Researcher: The target is a DUF3219 domain-containing protein from Bacillaceae: MKQNLFINDFKIEAEQIMHQFVEKDGRKVNKLTIDFIVSHEDYHDVTTLLYKNNFDVKVPDSNLSFQAKISNYATSITNLYEENSKGTFHLELQEM

The starting binder is a nanobody: EVQLVESGGGLVQAGGSLRLSCVASGITGDILIDAWYRQPPGNERDWVATIFHGSTKYADSVKGRFTVSRDNAKNTLYLQMNSLEPEDTATYYCWDKILEIWGQGTLVTVSS

Folding the sequences together gives this model.
């Protein structure tokens, strides 16, 4: 079941969201691992969004809201010339 | 751990050409490597070229001589450097804006 995620008010319907706590400087912080699908139509906006340095992240269904940076990512959308092409994004966000 | 690895540097005479390559390792899938920088001996790291969605931009000092490109099938970023001058001597680095990581660098030496 897809879940909604907002990054800087940009809505992403994630195929999977995994939330965990990790330790940073002696405190417990949020980390999200997100897999989502990006269409040919949306890939420019998604990649432009991800070129920001800092992200306001909200997951309403889990009452999560925090500021994050990208700690890792991988994608299959490097060559989306064809109409109806879709790619995957793997994104890891860690609270700052 | 994701690492960027440059290659193709070396010693070349003024007026010559080199092609630099940059690849990512330590990842399944692709990342969007998007820029070249260079650091001349004893100087700060300077921006050289950027490619974003097929659009390219260049520092004034390299316009018309250098070309940045990406082979998406190989997930490789290239810098074609033509008409090299001694002032192009530097360690060249690739950059991924999203992860904010640098490559290890490849040395280019242009002799007169």

Where is the site?

Modeller: It spans a target helix carrying Thr47, Leu50 and Tyr51, a strand from Lys69 to Thr75, and nearby loops. Numbering is sequential along each chain, not by an antibody scheme. Every structure and binding outcome here is computed, not measured.

Researcher: Each candidate alters the parent sequence, our best binder so far. Binder His53 in CDR2 touches target Tyr43 and His44 and hydrogen-bonds to Thr47, while Ile98 in CDR3 sits against target Leu50, Tyr51, Ile70 and Tyr73. How does binding shift, if at all, with His53→Leu + Ile98→Leu?

Modeller: The prediction shifts downward, with no reliable placement of the binder. Losing the hydrogen bond or changing the branching at 98 could be responsible.

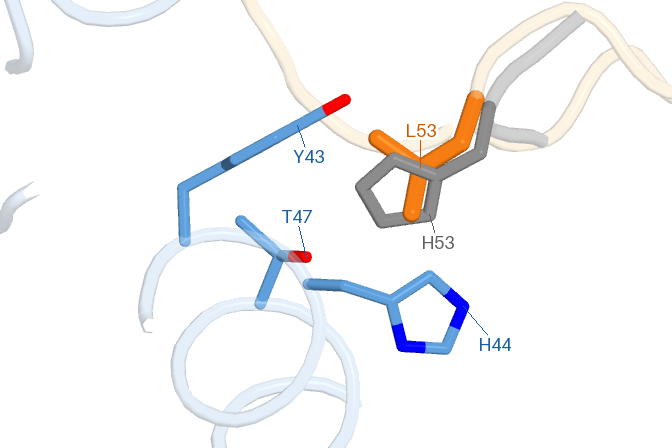
His53→Leu overlaid on the parent pose, with the old side chain gray, the new one orange, and target Tyr43, His44 and Thr47 blue. Dashes in these pictures mark polar contacts in a single prediction; the text goes by what most predictions agree on, which may be fewer bonds.

Researcher: Lys97 in CDR3 lies against target Tyr51 and hydrogen-bonds to Asn53. Does Lys97→Leu cost us anything?

Modeller: Yes, predicted binding drops, and the pose is uncertain. Leucine offers hydrocarbon but lacks the amino group that probably serves Asn53.

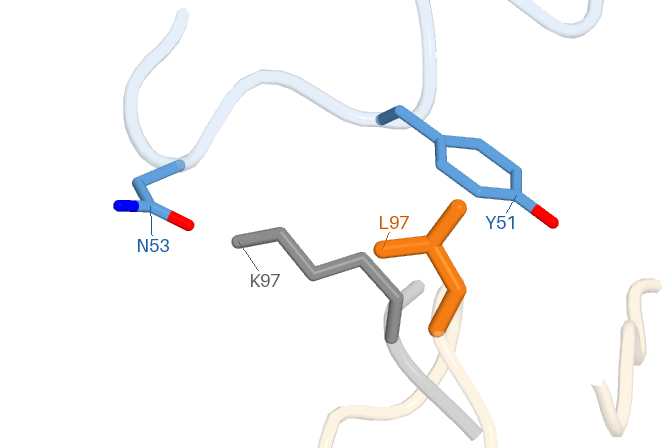
Lys97→Leu overlaid on the parent pose, with target Tyr51 and Asn53.

Researcher: Phe52 in CDR2 rests on target Thr48 and Tyr51. Is Phe52→Gln favourable?

Modeller: Yes, it is predicted to be, and it enters the parent sequence. Gln52 keeps only Tyr51; a flexible polar side chain may let the binder settle differently. Binder Asp30 and framework Asn72 gain target Ile77, binder Leu32 trades target Thr47 for Thr75, and binder Asp34 loses its hydrogen bond and packing with Tyr51.

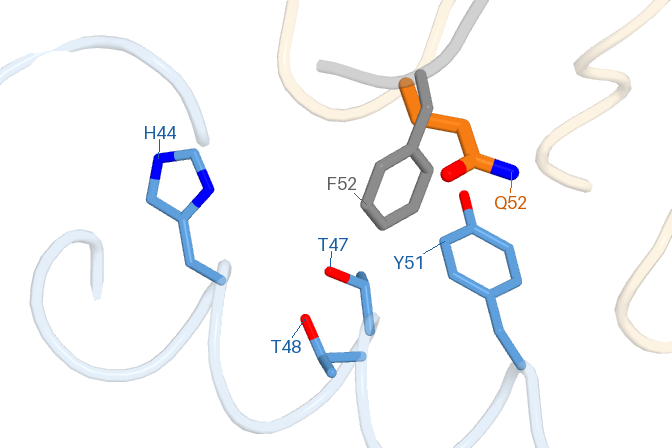
Phe52→Gln with target His44, Thr47, Thr48 and Tyr51.

Researcher: His53 now touches target His44 and hydrogen-bonds to Thr47; Asp96 in CDR3 hydrogen-bonds to target Tyr73. What's the likely effect of His53→Ser + Asp96→Leu?

Modeller: Likely a large loss in computed binding, without a dependable pose. Leucine cannot keep aspartate's bond, and serine may be too short to replace histidine, but their effects cannot be separated.

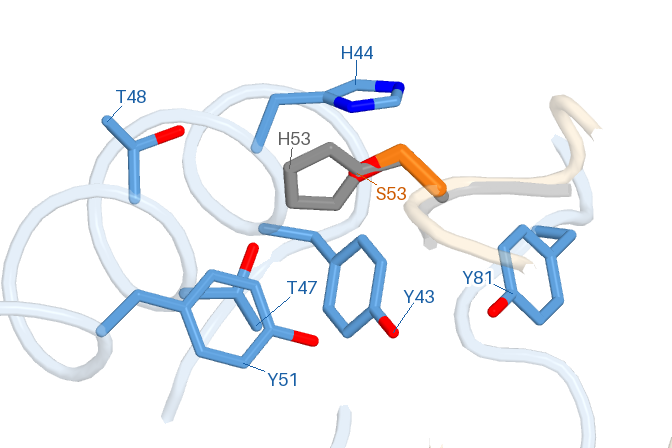
His53→Ser overlaid on the parent pose, near target His44 and Thr47.

Researcher: Gly54 in CDR2 grazes target Tyr81, and Leu99 in CDR3 lies on target Asn72 and Tyr73. Does binding rise after Gly54→Asn + Leu99→Gly?

Modeller: No, the prediction falls sharply, and no clear pose emerges. Removing leucine's side chain plausibly costs packing against the strand, though Asn54 may contribute.

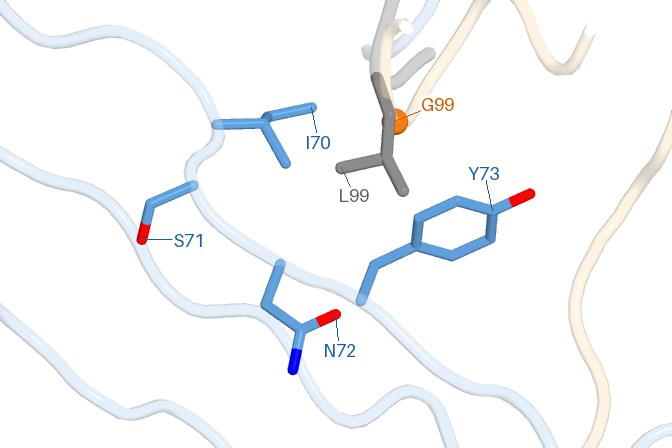
Leu99→Gly with target Ile70, Ser71, Asn72 and Tyr73.

Researcher: Asp30 in CDR1 pairs backbone to backbone with target Thr75 and touches Ile77; Ser55 in CDR2 has no lasting contact. How does binding shift with Asp30→Ile + Ser55→Glu?

Modeller: Predicted binding shifts upward, and both replacements carry forward. Ile30 keeps the backbone hydrogen bond and packs against target Thr75 and Thr78, while Glu55 finds no steady partner. Binder Leu32 and Asn72 lose target Thr75 and Ile77, respectively. Isoleucine may suit the threonine methyl groups, but neither replacement is tested alone.

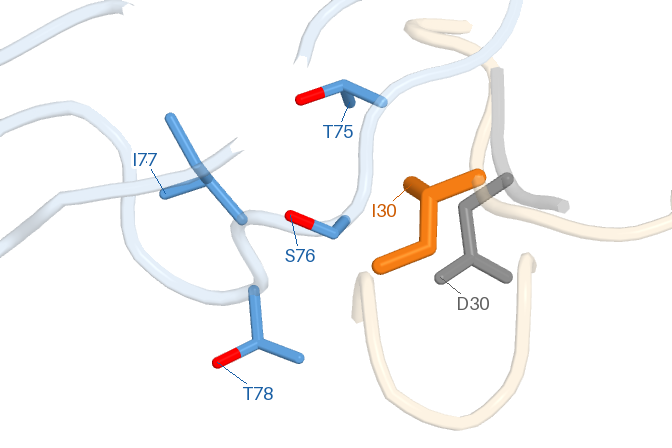
Asp30→Ile with target Thr75, Ser76, Ile77 and Thr78.

Researcher: Ile30 has those threonines, and His53 now touches target His44, Thr48 and Tyr51 while bonding to Thr47. Does Ile30→Asn + His53→Asp cost anything?

Modeller: Yes, modelled binding weakens. Asn30 keeps Thr75 but loses Thr78. Asp53 hydrogen-bonds to target His44 and Thr47, and through its backbone to Tyr81, yet these bonds apparently cannot repay the packing lost at both positions.

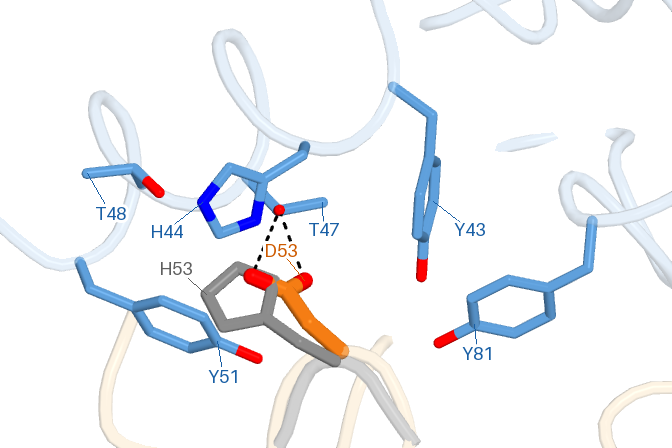
His53→Asp near target His44, Thr47 and Tyr81.

Researcher: Asp34 in CDR1 only brushes target Tyr51. Is Asp34→Gly favourable?

Modeller: No, it is predicted to be strongly unfavourable. Gly34 has no stable contact, and CDR1 rearranges: binder Ile27 moves from target Ala74 to Asn72, and binder Ile30 trades its backbone bond with target Thr75 for one with Tyr73, also losing Thr78. Glycine's flexibility may let the loop slip along the strand.

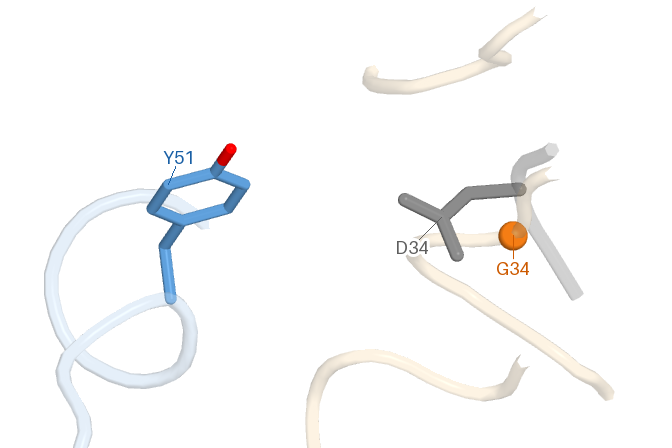
Asp34→Gly with target Tyr51.

Researcher: Ile98 still sits among target Leu50, Tyr51, Ile70 and Tyr73. What's the likely effect of Ile98→Ser?

Modeller: Likely a large loss in predicted binding, with no trustworthy pose. Small, polar serine presumably leaves this hydrophobic patch between helix and strand unfilled.

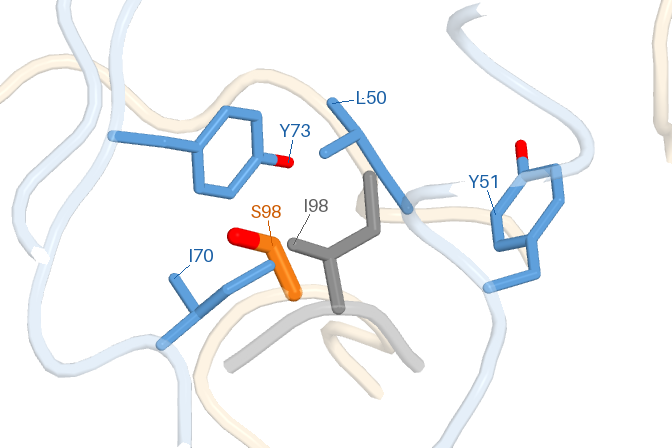
Ile98→Ser overlaid on the parent pose, with target Leu50, Tyr51, Ile70 and Tyr73.

Researcher: In CDR1, Thr28 skims target Ala74, and Leu32's backbone hydrogen-bonds to target Tyr73. Does binding rise after Thr28→Tyr + Leu32→Ile?

Modeller: No, computed binding falls steeply. Both contacts persist, so they do not explain the drop.

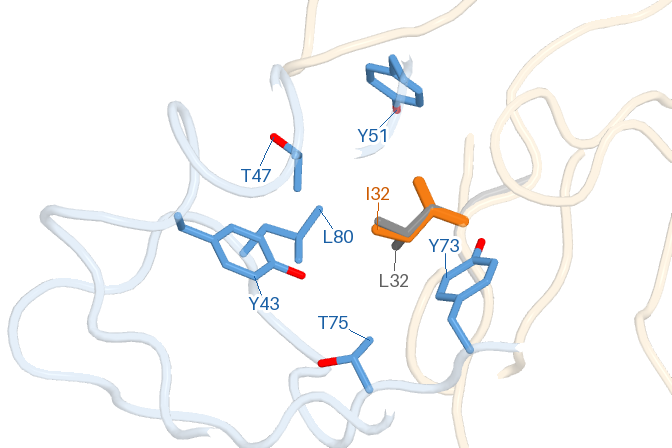
Leu32→Ile near target Tyr43, Tyr73 and Thr75.

Researcher: Gly54 still just reaches target Tyr81. How does binding shift with Gly54→Tyr?

Modeller: The prediction hardly shifts, so glycine stays. Tyr54 lies against target Leu80 and Tyr81, but the added contact brings no evident benefit.

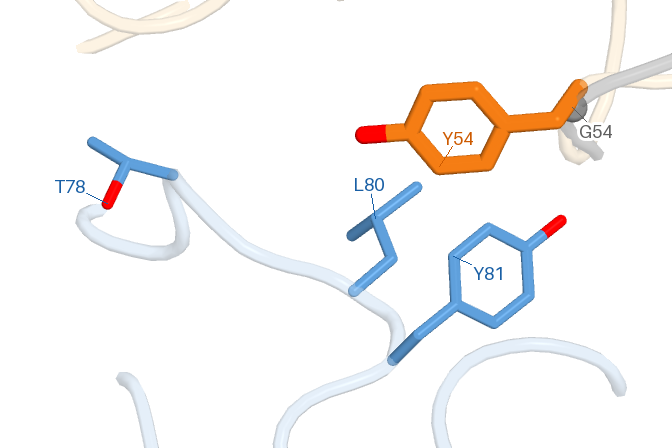
Gly54→Tyr with target Thr78, Leu80 and Tyr81.

Researcher: Leu32 has that backbone bond to target Tyr73. Does Leu32→Ile alone cost anything?

Modeller: Yes, predicted binding declines, although Ile32 keeps the bond and adds target Tyr43. The contacts give no explanation; branching next to the backbone may fit poorly here.

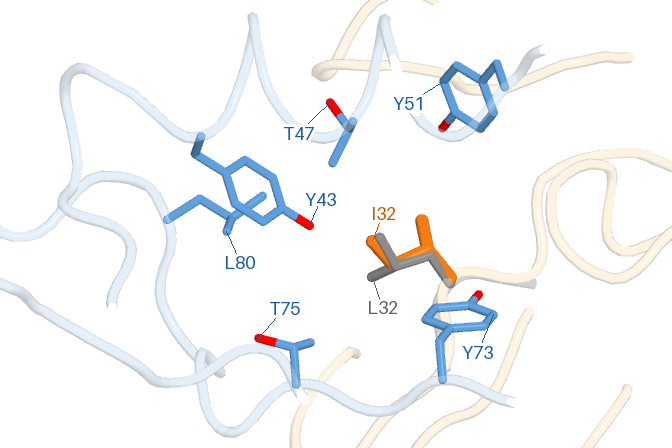
Leu32→Ile near target Tyr43, Thr47 and Tyr73.

Researcher: Ile30 rests on target Thr75 and Thr78. Is Ile30→Val favourable?

Modeller: It is about neutral in the prediction, and isoleucine stays. Val30 loses Thr78 but keeps its backbone bond and packing with Thr75, suggesting that a smaller branched hydrophobe suffices.

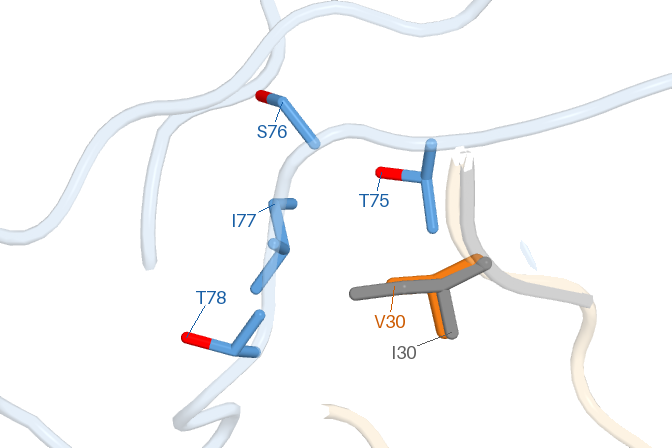
Ile30→Val with target Thr75, Ser76, Ile77 and Thr78.

Researcher: Leu99 contacts target Asn72 and Tyr73. What's the likely effect of Leu99→Phe?

Modeller: Likely a large loss in modelled binding, and the binder has no convincing placement. A rigid aromatic ring may be too bulky against this strand.

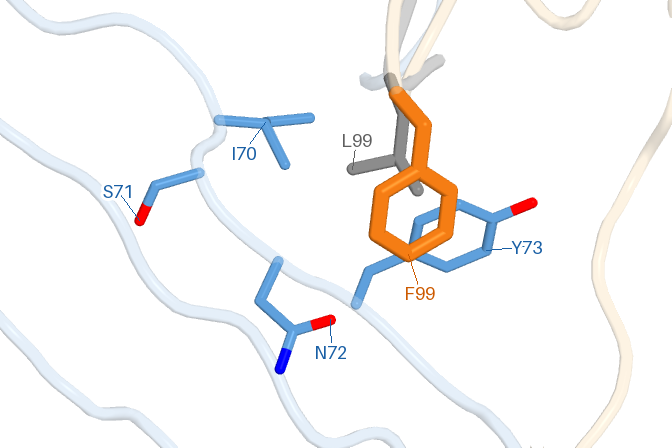
Leu99→Phe with target Ile70, Ser71, Asn72 and Tyr73.

Researcher: Ile27 in CDR1 touches target Ala74, and Leu99 remains on target Asn72 and Tyr73. Does binding rise after Ile27→Ala + Leu99→Ile?

Modeller: Yes, predicted binding rises, and both join the parent sequence. Ala27 has no steady contact, while Ile99 spans target Ile70, Ser71, Asn72 and Tyr73, and binder Leu32 gains packing against Tyr73. Isoleucine's shape may fit the strand better, although alanine's share is unknown.

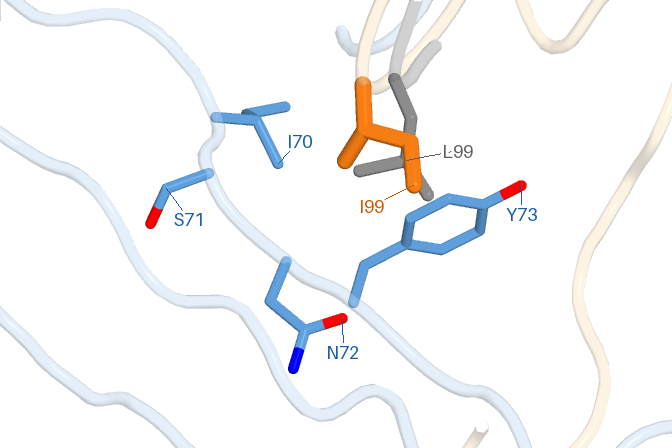
Leu99→Ile with target Ile70, Ser71, Asn72 and Tyr73.

Researcher: Ile98 covers target Leu50, Tyr51, Ile70 and Tyr73. How does binding shift with Ile98→Trp?

Modeller: Computed binding shifts downward. Trp98 keeps those partners, adds target Thr47 and Phe89, and hydrogen-bonds to Leu50's backbone. The contacts do not explain the loss; shape may matter more than reach.

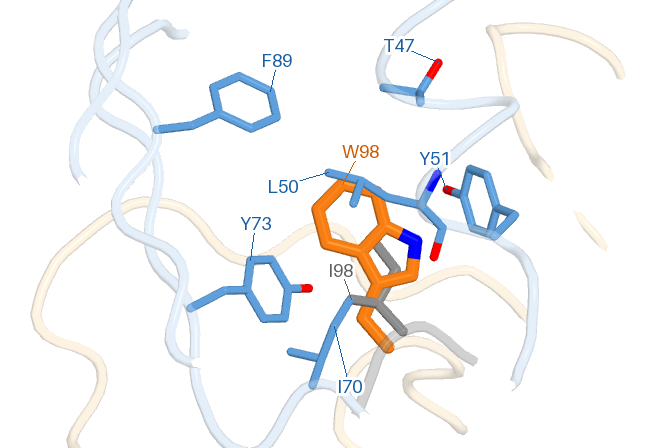
Ile98→Trp with target Thr47, Leu50, Tyr51, Ile70, Tyr73 and Phe89.

Researcher: Glu100 in CDR3 forms a salt bridge with target Lys69. Does Glu100→Tyr cost anything?

Modeller: Yes, binding is expected to weaken. Tyr100 hydrogen-bonds to target Asn53, while binder Lys97 loses its own bond there. The likely cost is giving up a charge pair merely to exchange hydrogen-bond partners.

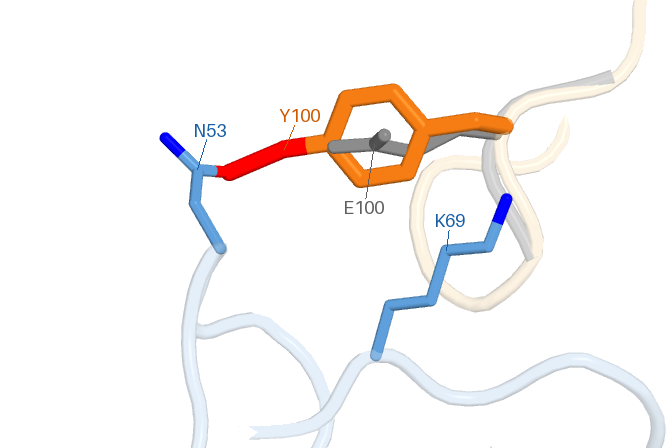
Glu100→Tyr with target Asn53 and Lys69.

Researcher: Leu32 bonds to and leans on target Tyr73, and Ile99 runs along target Ile70 to Tyr73. Is Leu32→Glu + Ile99→Trp favourable?

Modeller: No, the prediction is strongly unfavourable, with the pose unresolved. A partly buried charge at 32, excess bulk at 99, or both could account for it.

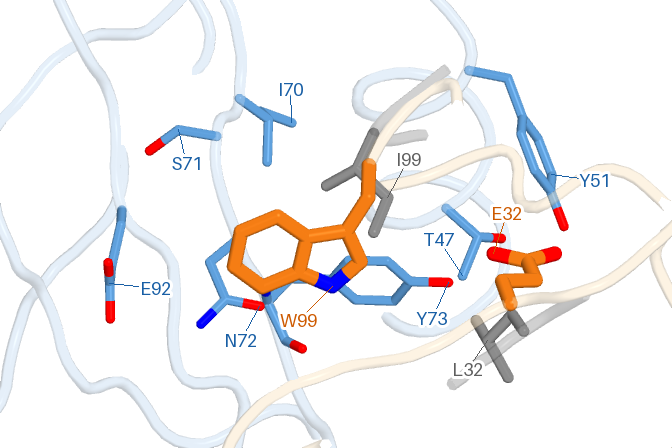
Leu32→Glu + Ile99→Trp overlaid on the parent pose, near target Tyr51, Ile70, Asn72 and Tyr73.

Researcher: Which design is best overall?

Modeller: The one carrying Ile27→Ala + Asp30→Ile + Phe52→Gln + Ser55→Glu + Leu99→Ile. It is predicted to bind far better than the start, with moderate confidence in its interface: EVQLVESGGGLVQAGGSLRLSCVASGATGIILIDAWYRQPPGNERDWVATIQHGETKYADSVKGRFTVSRDNAKNTLYLQMNSLEPEDTATYYCWDKIIEIWGQGTLVTVSS

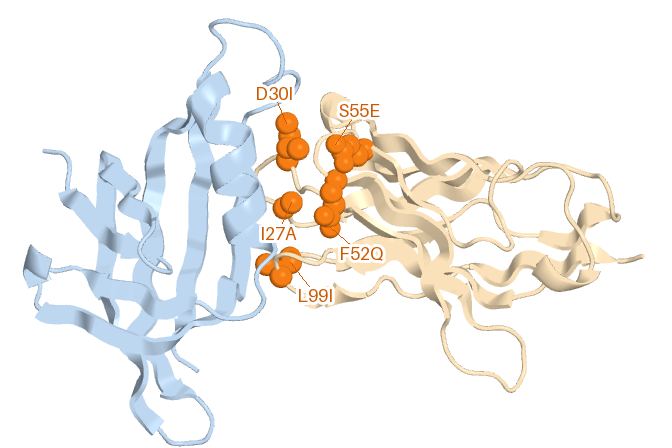
The final complex, with the target pale blue, the binder pale orange, and side chains that differ from the start as orange spheres.

Researcher: What does this target want from a binder?

Modeller: The predictions favour medium-sized aliphatic side chains in CDR3: Ile98 against target Leu50, Tyr51, Ile70 and Tyr73, and Ile99 along the strand. Around them they favour polar pairings, with binder Asp96, Lys97 and Glu100 meeting target Tyr73, Asn53 and Lys69, respectively.

In CDR1, they favour isoleucine or valine at 30, its backbone paired with target Thr75, along with leucine at 32 and aspartate over glycine at 34. Against the helix, they prefer glutamine to phenylalanine at binder position 52 and retain His53, which both packs and hydrogen-bonds, though it is never replaced alone.

They disfavour aromatic bulk at 98 or 99, a small polar residue at 98, and removing the charged groups at 97 or 100. Extra contacts alone do not reliably improve predicted binding.